A nanobody against a clostridial heavy-metal-associated domain

A helical glutamate, met by the binder with both hydrogen bonds and side-chain packing, was the most distinctive residue of this site. The target was a heavy-metal-associated domain-containing protein from Clostridia, possibly one domain of it, and the binder was a 122-residue nanobody. All structures and outcomes here were computed by a structural model, and none was verified by measurement.

Target sequence: MGQITLHIEGMTCEHCVNRVAEALNSIDGVSAKVNLHKKNATVSFDRPVEEETLCSAVEKAGYRVLSVSDIK

Starting binder: QVQLVESGGGSVQAGGSLRLSCAASGSTSNLGLMGWYRQAPGKQRELVAAIFSDGDIDYADFVKGRFTISRDNAKNTVYLQMNSLKPEDTAVYYCKALKLEYGDEVTAYDYWGQGTQVTVSS

Predicted structure:
């Protein structure tokens, strides 16, 4: 079990949060919760997922990942 | 509850075309991304194409312009037009829909169809 927090620039509205939530949750084995106020996404996964894959999904959605934090 | 029903699969010769349809029914409010995934025997399921709630589209690299995804929001239906089919496209194609859940945080629940077989003969 792994969990990563992505800190995301540019999420200023509910539409932005929906797009990020859709992008991350489209990845097989990923469950993500997206928080507008904290400007982050908490990503849980049940199989190995490359950090690059997560960051690329957010960036393709139009938002910039500022940092990635492992939790634990 | 959301039910997804796929149709349009079948057998076709290489170079041929098929059009897949997936209709969502039930509690279809707050549907976000809808898309198509495929799984060949012994392989992991992989994304083929997805269309976001805002109309933005993501294709897997192997699609390379051969497939087109489209969406009719009034009918809660997503389509996959598959052209220039190759034997390596042979797989079961699954429809997926995300239902968004709003609260302090936004998340999504996955719903999957039963799959439709696509077979491409050389």
């Amino acid at each position: 079990m792994g969990q990563i927090t992505l800190h995301i620039e540019g999420m200023t509205c509910e539409h932005c949060v929906n797009r990020v939530a859709e992008a991350l949750n489209s990845i097989d084995g990923v469950s993500a919760k997206v928080n507008l106020h904290k400007k982050n996404a908490t990503v849980s996964f049940d199989r190995p997922v490359e950090e690059e894959t997560l960051c690329s999904a957010v960036e393709k959605a139009g938002y910039r990942v500022l940092s990635v934090s492992d939790i634990k | 509850q959301v039910q997804l029903v796929e149709s349009g699969g079948g057998s076709v010769q290489a170079g041929g075309s098929l059009r897949l349809s997936c209709a969502a029914s039930g509690s279809t409010s707050n549907l976000g991304l809808m898309g198509w995934y495929r799984q060949a025997p012994g392989k992991q399921r992989e994304l083929v194409a997805a269309i976001f709630s805002d109309g933005d589209i993501d294709y897997a690299d192997f699609v390379k312009g051969r497939f087109t995804i489209s969406r009719d929001n009034a009918k809660n239906t997503v389509y996959l037009q598959m052209n220039s089919l190759k034997p390596e496209d042979t797989a079961v194609y699954y429809c997926k829909a995300l239902k968004l859940e709003y609260g302090d945080e936004v998340t999504a629940y996955d719903y999957w169809g039963q799959g439709t077989q696509v077979t491409v003969s050389s």

Numbering is sequential along each chain and follows no antibody scheme. The glutamate, target Glu22, lay against binder Leu33 in CDR1, Phe52 and Ser53 in CDR2, and Leu98 in CDR3. Acidic CDR2 residues paired with target Arg19 and Lys60, while CDR3 reached across the helix to the strand from Ala32 to Asn35. Each design below was made from the incumbent, the best so far, and compared with it.

1. Relative to the incumbent, the design changing phenylalanine 52 to glycine probably bound far worse. The CDR2 ring had rested on target Arg19, Glu22 and Ala23, and without it no reliable complex was predicted. Glycine presumably left that stretch of helix uncovered and may also have loosened the loop.

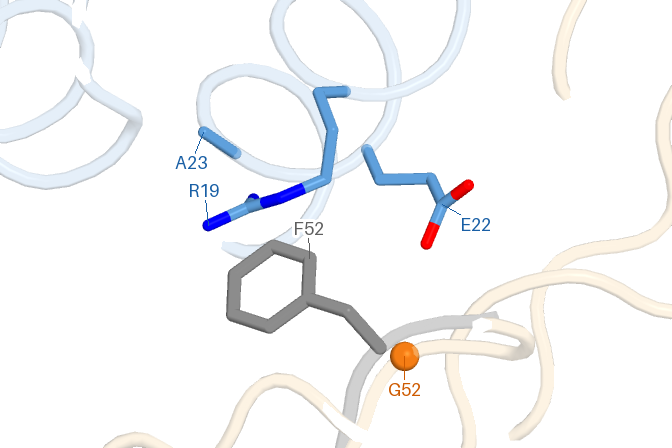
Phenylalanine 52 to glycine, laid onto the earlier pose by target Arg19, Glu22 and Ala23, with the old side chain gray, the new one orange and target residues blue. Each close-up shows one of several predicted models, with close polar atoms joined by dashes; some don't hold up in repeat predictions, and the text doesn't count them.

2. Mutating leucine 100 to aspartate probably impaired binding severely. This CDR3 leucine had lain against target Asn18, and the variant could not be placed with confidence. The mutation likely traded useful nonpolar cover for a charge that was costly to bury near target Glu22.

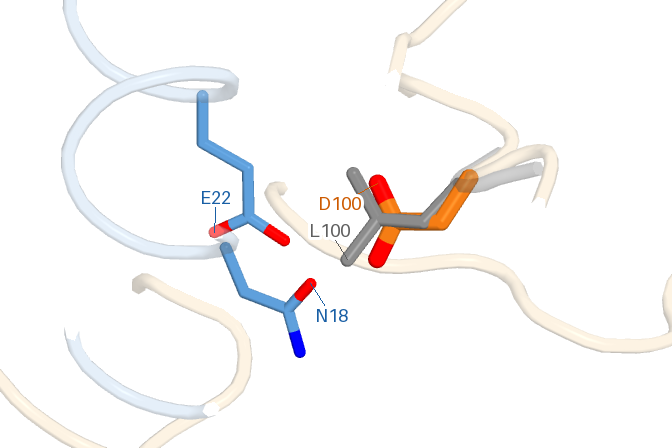
Leucine 100 to aspartate, with target Asn18 and Glu22.

3. The model suggested that aspartate 56 to glutamate left affinity about where it was. The CDR2 salt bridge to target Arg19 faded to a glancing contact, and binder Phe52 also lost its contact with that arginine. Framework Arg45 gained a salt bridge to target Asp28, which may have compensated. The incumbent stayed.

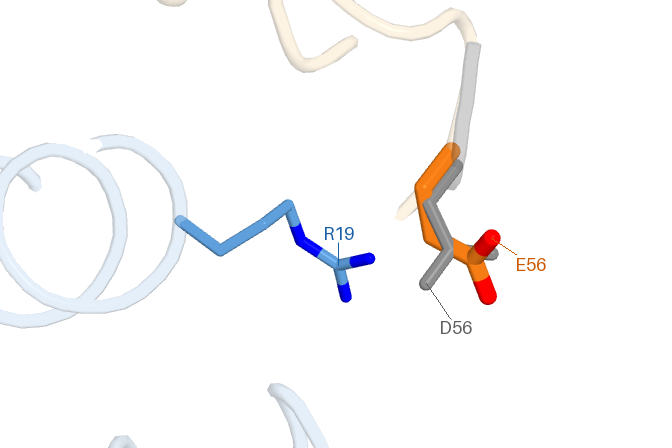
Aspartate 56 to glutamate, with target Arg19.

4. The binder changing leucine 33 to asparagine was predicted to roughly match the incumbent. This CDR1 position kept its backbone hydrogen bond to target Glu22 but exchanged packing on that residue for a hydrogen bond to Ser26, while binder Asp54 drew away from target His15. The trade appeared even, and leucine was retained.

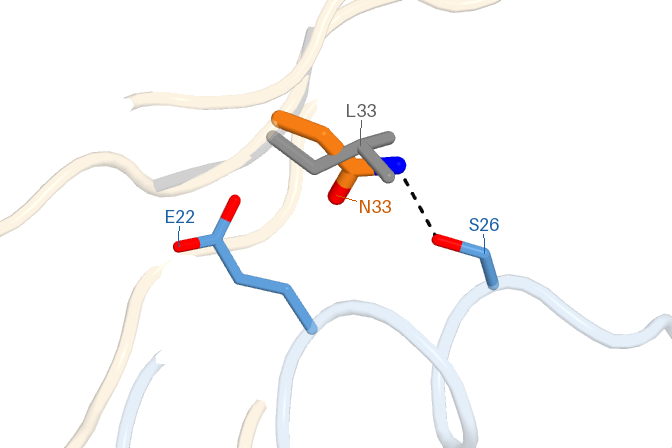
Leucine 33 to asparagine, with target Glu22 and Ser26.

5. With glutamate 105 changed to serine, predicted affinity increased over the incumbent. The CDR3 glutamate had lain along target Lys33, Val34 and Asn35 without forming a salt bridge. Serine gave up the Val34 contact but hydrogen-bonded to Asn35, as did the backbone of neighboring binder Asp104. These bonds plausibly secured the loop against the strand, and the design became the incumbent.

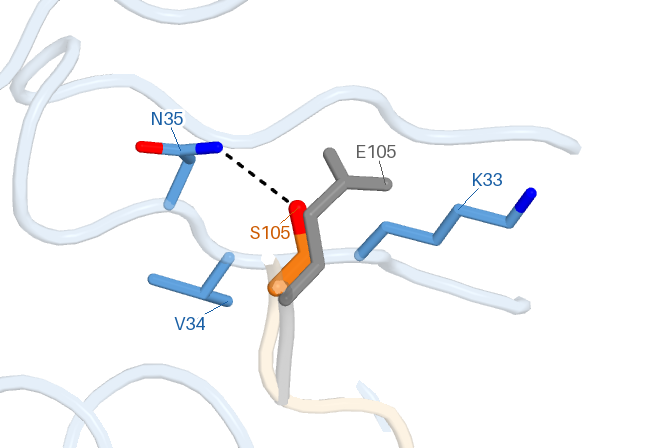
Glutamate 105 to serine, with target Lys33, Val34 and Asn35.

6. The combined effect of leucine 33 to proline, leucine 98 to glutamine and serine 105 to threonine was predicted to be strongly negative. No dependable pose remained. Proline lacks the backbone NH that probably bonded to target Glu22, glutamine made the contact with Glu22 and Asn25 polar, and threonine added a branch beside Asn35. Their separate costs were unknown.

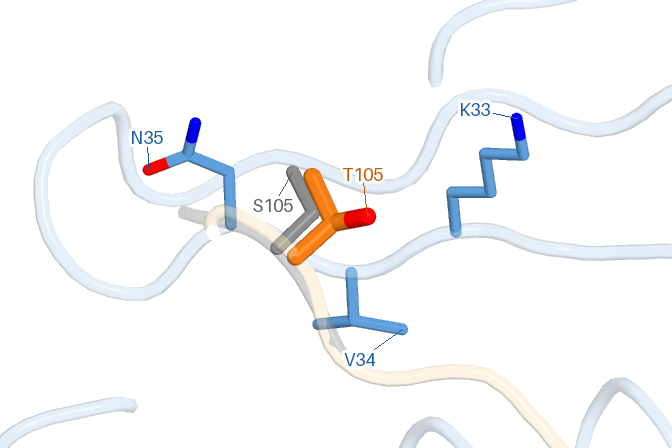
Serine 105 to threonine, with target Lys33, Val34 and Asn35.

7. Relative to the incumbent, the design combining glycine 32 to lysine, lysine 96 to glutamine and tyrosine 102 to threonine probably bound much more weakly. Gly32 in CDR1 had only grazed target Glu22. In CDR3, Lys96 had hydrogen-bonded to the backbone of target Asn25, and Tyr102 had both covered and bonded to Asn18. With no credible pose, crowding at position 32 could not be distinguished from loss of the CDR3 contacts.

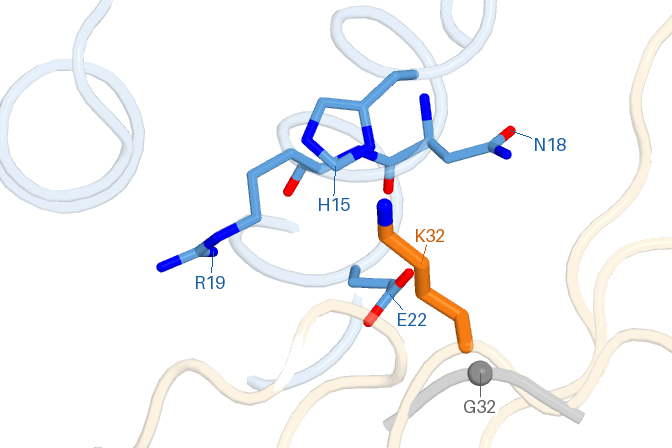
Glycine 32 to lysine, laid onto the earlier pose by target His15, Asn18, Arg19 and Glu22.

8. Mutating leucine 98 to arginine probably weakened binding greatly. Leucine had fitted against target Glu22 and Asn25, and the variant yielded no trustworthy complex. Although a positive charge near Glu22 might look attractive, this position seemed to need a compact nonpolar group.

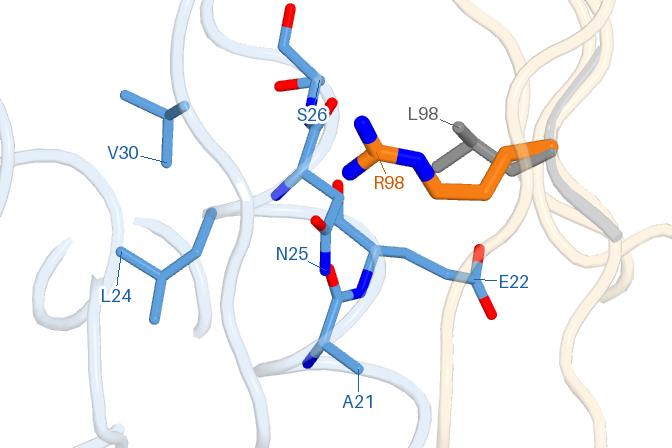
Leucine 98 to arginine, laid onto the earlier pose by target Ala21, Glu22, Leu24, Asn25, Ser26 and Val30.

9. The model suggested that leucine 100 to arginine together with threonine 107 to asparagine left affinity far lower than before. The binding pose became uncertain. Thr107 in CDR3 had only brushed target Ala32 and Lys33 in the incumbent, so losing the leucine against Asn18 was the likelier cause. That reading fitted design 2, though arginine was not tested alone.

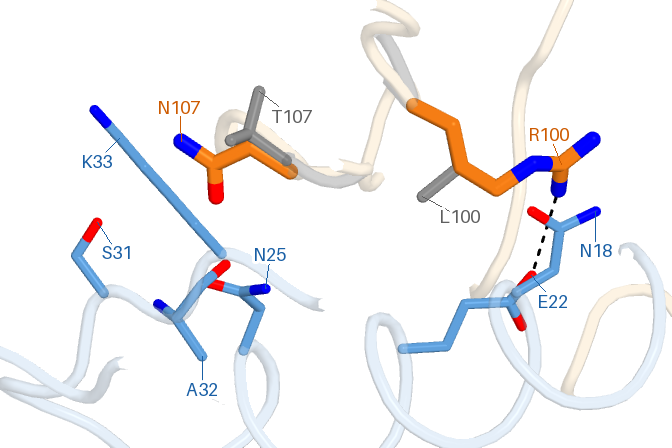
Leucine 100 to arginine and threonine 107 to asparagine, with target Asn18, Glu22, Asn25, Ser31, Ala32 and Lys33.

10. The binder changing alanine 108 to glutamine was predicted to underperform the incumbent by a wide margin. The CDR3 methyl group had sat against target Asn25, and its replacement left no convincing pose. A long polar side chain was probably hard to accommodate so close to the helix.

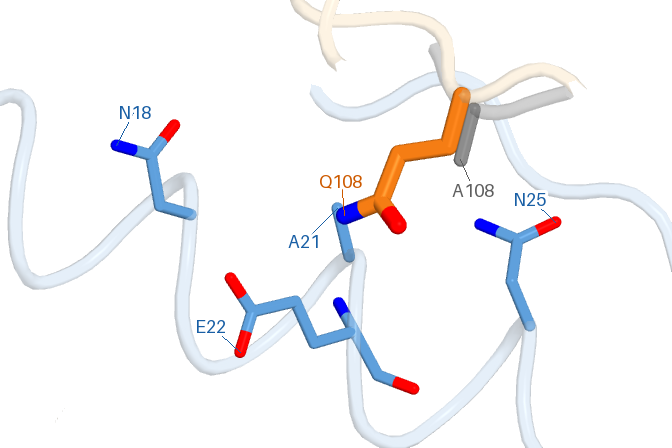
Alanine 108 to glutamine, with target Asn18, Ala21, Glu22 and Asn25.

11. With phenylalanine 52 to tyrosine and aspartate 54 to tyrosine, predicted affinity roughly matched the incumbent. Tyr52 kept contact with target Glu22 but let go of Arg19 and Ala23. Position 54 lost its salt bridge to Arg19 and its contact with His15, resting instead on Arg19 and Glu22. The rings seemed to share the job of covering the helix, and neither was carried forward.

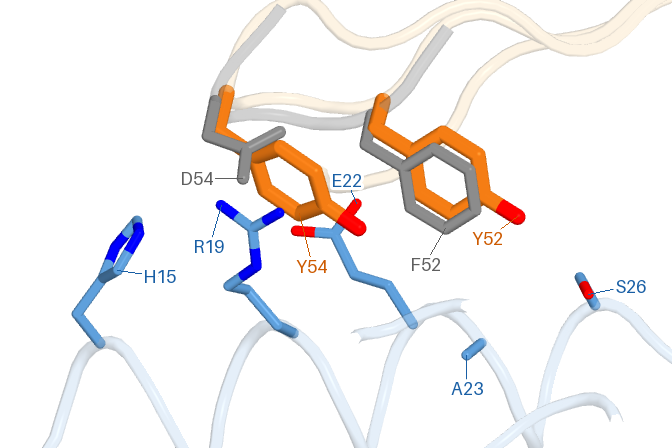
Phenylalanine 52 and aspartate 54 to tyrosine, with target His15, Arg19, Glu22, Ala23 and Ser26.

12. The joint effect of phenylalanine 52 to glutamine, leucine 98 to isoleucine and aspartate 104 to glutamate was predicted to be heavily unfavorable. The model found no secure placement. The first two mutations altered side chains lying on target Glu22 and were the stronger suspects, since position 104 had bonded to Asn35 through its backbone.

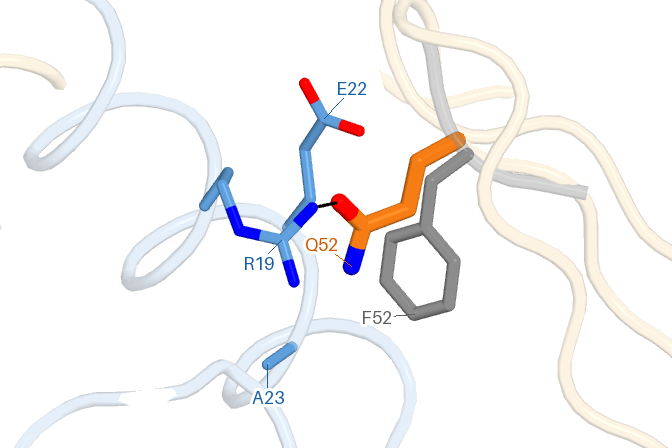
Phenylalanine 52 to glutamine, with target Arg19, Glu22 and Ala23.

13. Relative to the incumbent, the design pairing leucine 100 to asparagine with alanine 108 to threonine probably bound far less well. Polar groups replaced the nonpolar ones that had met target Asn18 and Asn25, and no reliable pose emerged. Either could have been responsible, but the result again suggested that these asparagines favored hydrocarbon contact at those positions.

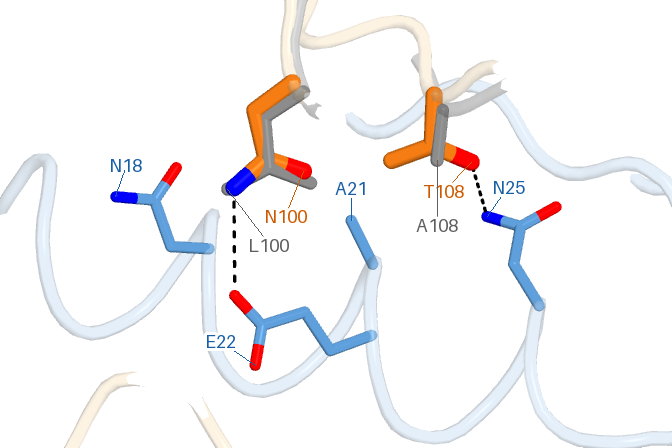
Leucine 100 to asparagine and alanine 108 to threonine, with target Asn18, Ala21, Glu22 and Asn25.

14. Together, phenylalanine 52 to isoleucine, valine 106 to leucine and threonine 107 to isoleucine probably impaired binding sharply. Val106 in CDR3 had nestled against target Val17 and Ala21 while its backbone paired with Val34, whereas Thr107 had made little contact. The variant could not be confidently positioned despite its nonpolar replacements. Crowding at 106 or loss of the flat ring at 52 could have explained this.

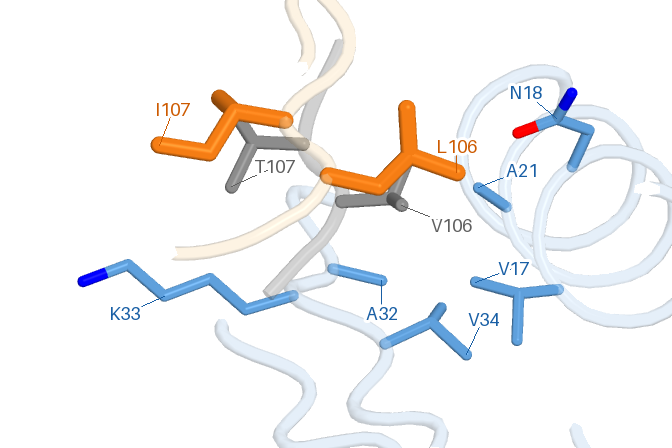
Valine 106 to leucine and threonine 107 to isoleucine, laid onto the earlier pose by target Val17, Asn18, Ala21, Ala32, Lys33 and Val34.

15. The model suggested that phenylalanine 52 to glycine with aspartate 58 to tyrosine left affinity much lower than before. The CDR2 aspartate had formed a salt bridge with target Lys60. Glycine alone had already cost the binder a dependable pose in design 1, so the same result here showed only that Tyr58 did not rescue it.

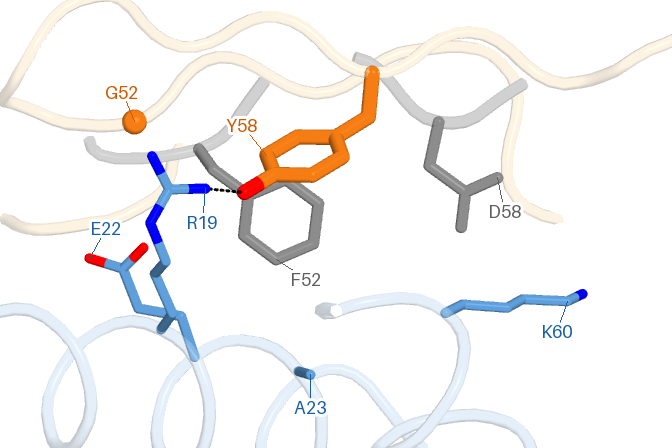
Phenylalanine 52 to glycine and aspartate 58 to tyrosine, with target Arg19, Glu22, Ala23 and Lys60.

16. The binder changing leucine 33 to isoleucine was predicted to underperform the incumbent. Both the backbone hydrogen bond and the packing against target Glu22 survived, so the contacts did not explain the drop. Since asparagine had been tolerated, branching next to the backbone may have mattered more than polarity.

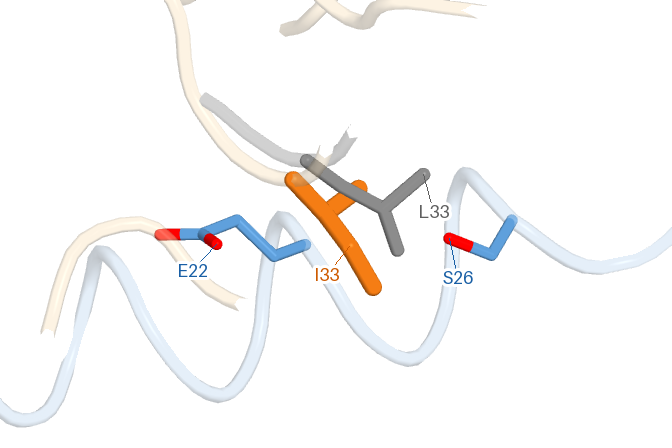
Leucine 33 to isoleucine, with target Glu22 and Ser26.

17. With aspartate 54 to asparagine and aspartate 104 to glutamate, predicted affinity rose above the incumbent. Asn54 lost the salt bridge to target Arg19 and the contact with His15, keeping only a faint touch on the arginine. Glu104 preserved the backbone bond to Asn35. The contacts offered no reason for the gain, and neither mutation was isolated, but both passed into the new incumbent.

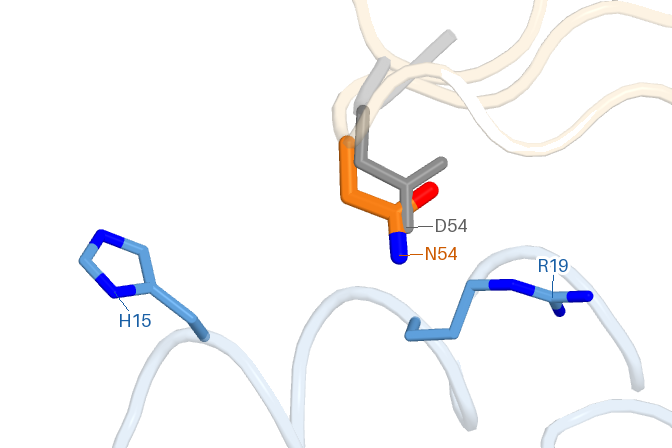
Aspartate 54 to asparagine, with target His15 and Arg19.

18. The combined effect of serine 105 to tryptophan, alanine 108 to valine and aspartate 110 to glutamine was predicted to be positive. Trp105 gave up the hydrogen bond to target Asn35 but spread across Lys33, Val34 and Asn35, and Val108 kept the contact with Asn25. Where the CDR3 aspartate had only skimmed Asn25, Gln110 hydrogen-bonded to it and to the backbone of Val30. Binder Arg45 gained packing and a salt bridge with target Asp28, and Lys96 regained its bond to the Asn25 backbone, while Thr107 lost contact with Lys33. The credit could not be divided, and all three mutations were kept.

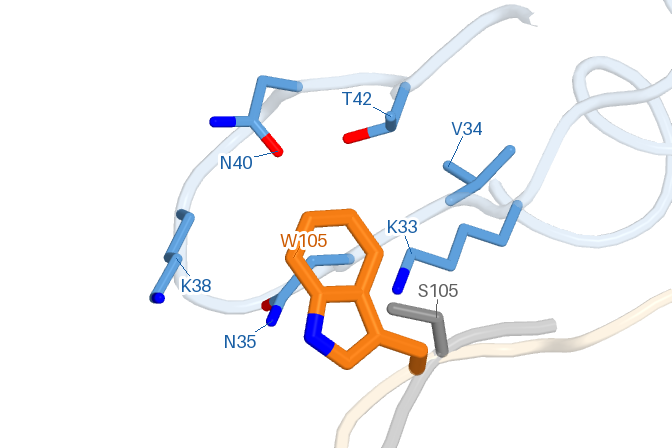
Serine 105 to tryptophan, with target Lys33, Val34, Asn35, Lys38, Asn40 and Thr42.

Design 18 was the best overall, with a confidently modelled interface and far better predicted binding than the start. It differed from the start in carrying Asn54, Glu104, Trp105, Val108 and Gln110.

Final binder: QVQLVESGGGSVQAGGSLRLSCAASGSTSNLGLMGWYRQAPGKQRELVAAIFSNGDIDYADFVKGRFTISRDNAKNTVYLQMNSLKPEDTAVYYCKALKLEYGEWVTVYQYWGQGTQVTVSS

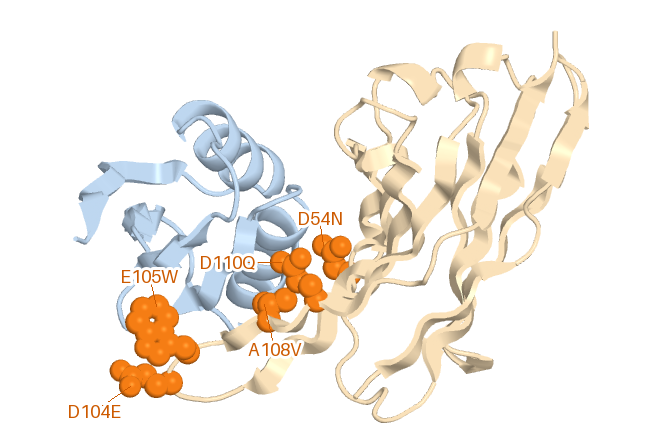
The whole final complex, with the target pale blue, the binder pale orange and the side chains that differ from the start as orange spheres.

The predictions favored close-fitting, largely nonpolar cover over the polar helix face at target Asn18, Arg19, Glu22 and Asn25. On the binder, that meant an aromatic ring at 52, leucines at 98 and 100, and alanine or valine at 108. Leucine or asparagine suited position 33, whose backbone joined Ser53 in hydrogen-bonding to target Glu22.

Along the target strand, the favored designs kept the backbone bonds from binder Val106 to Val34 and from position 104 to Asn35. Position 105 could hold a small hydrogen-bonding serine or, alongside other mutations, a broad tryptophan. The best design also surrounded this core with polar contacts: binder Tyr102 to Asn18, Tyr37 to Ser26, Lys96 and Gln110 to Asn25, and salt bridges from Arg45, Asp56 and Asp58 to Asp28, Arg19 and Lys60. Individual salt bridges to Arg19 appeared dispensable.

The predictions argued against removing the ring at 52, introducing charge at 98 or 100, placing a long polar side chain at 108 and, less strongly, using isoleucine at 33.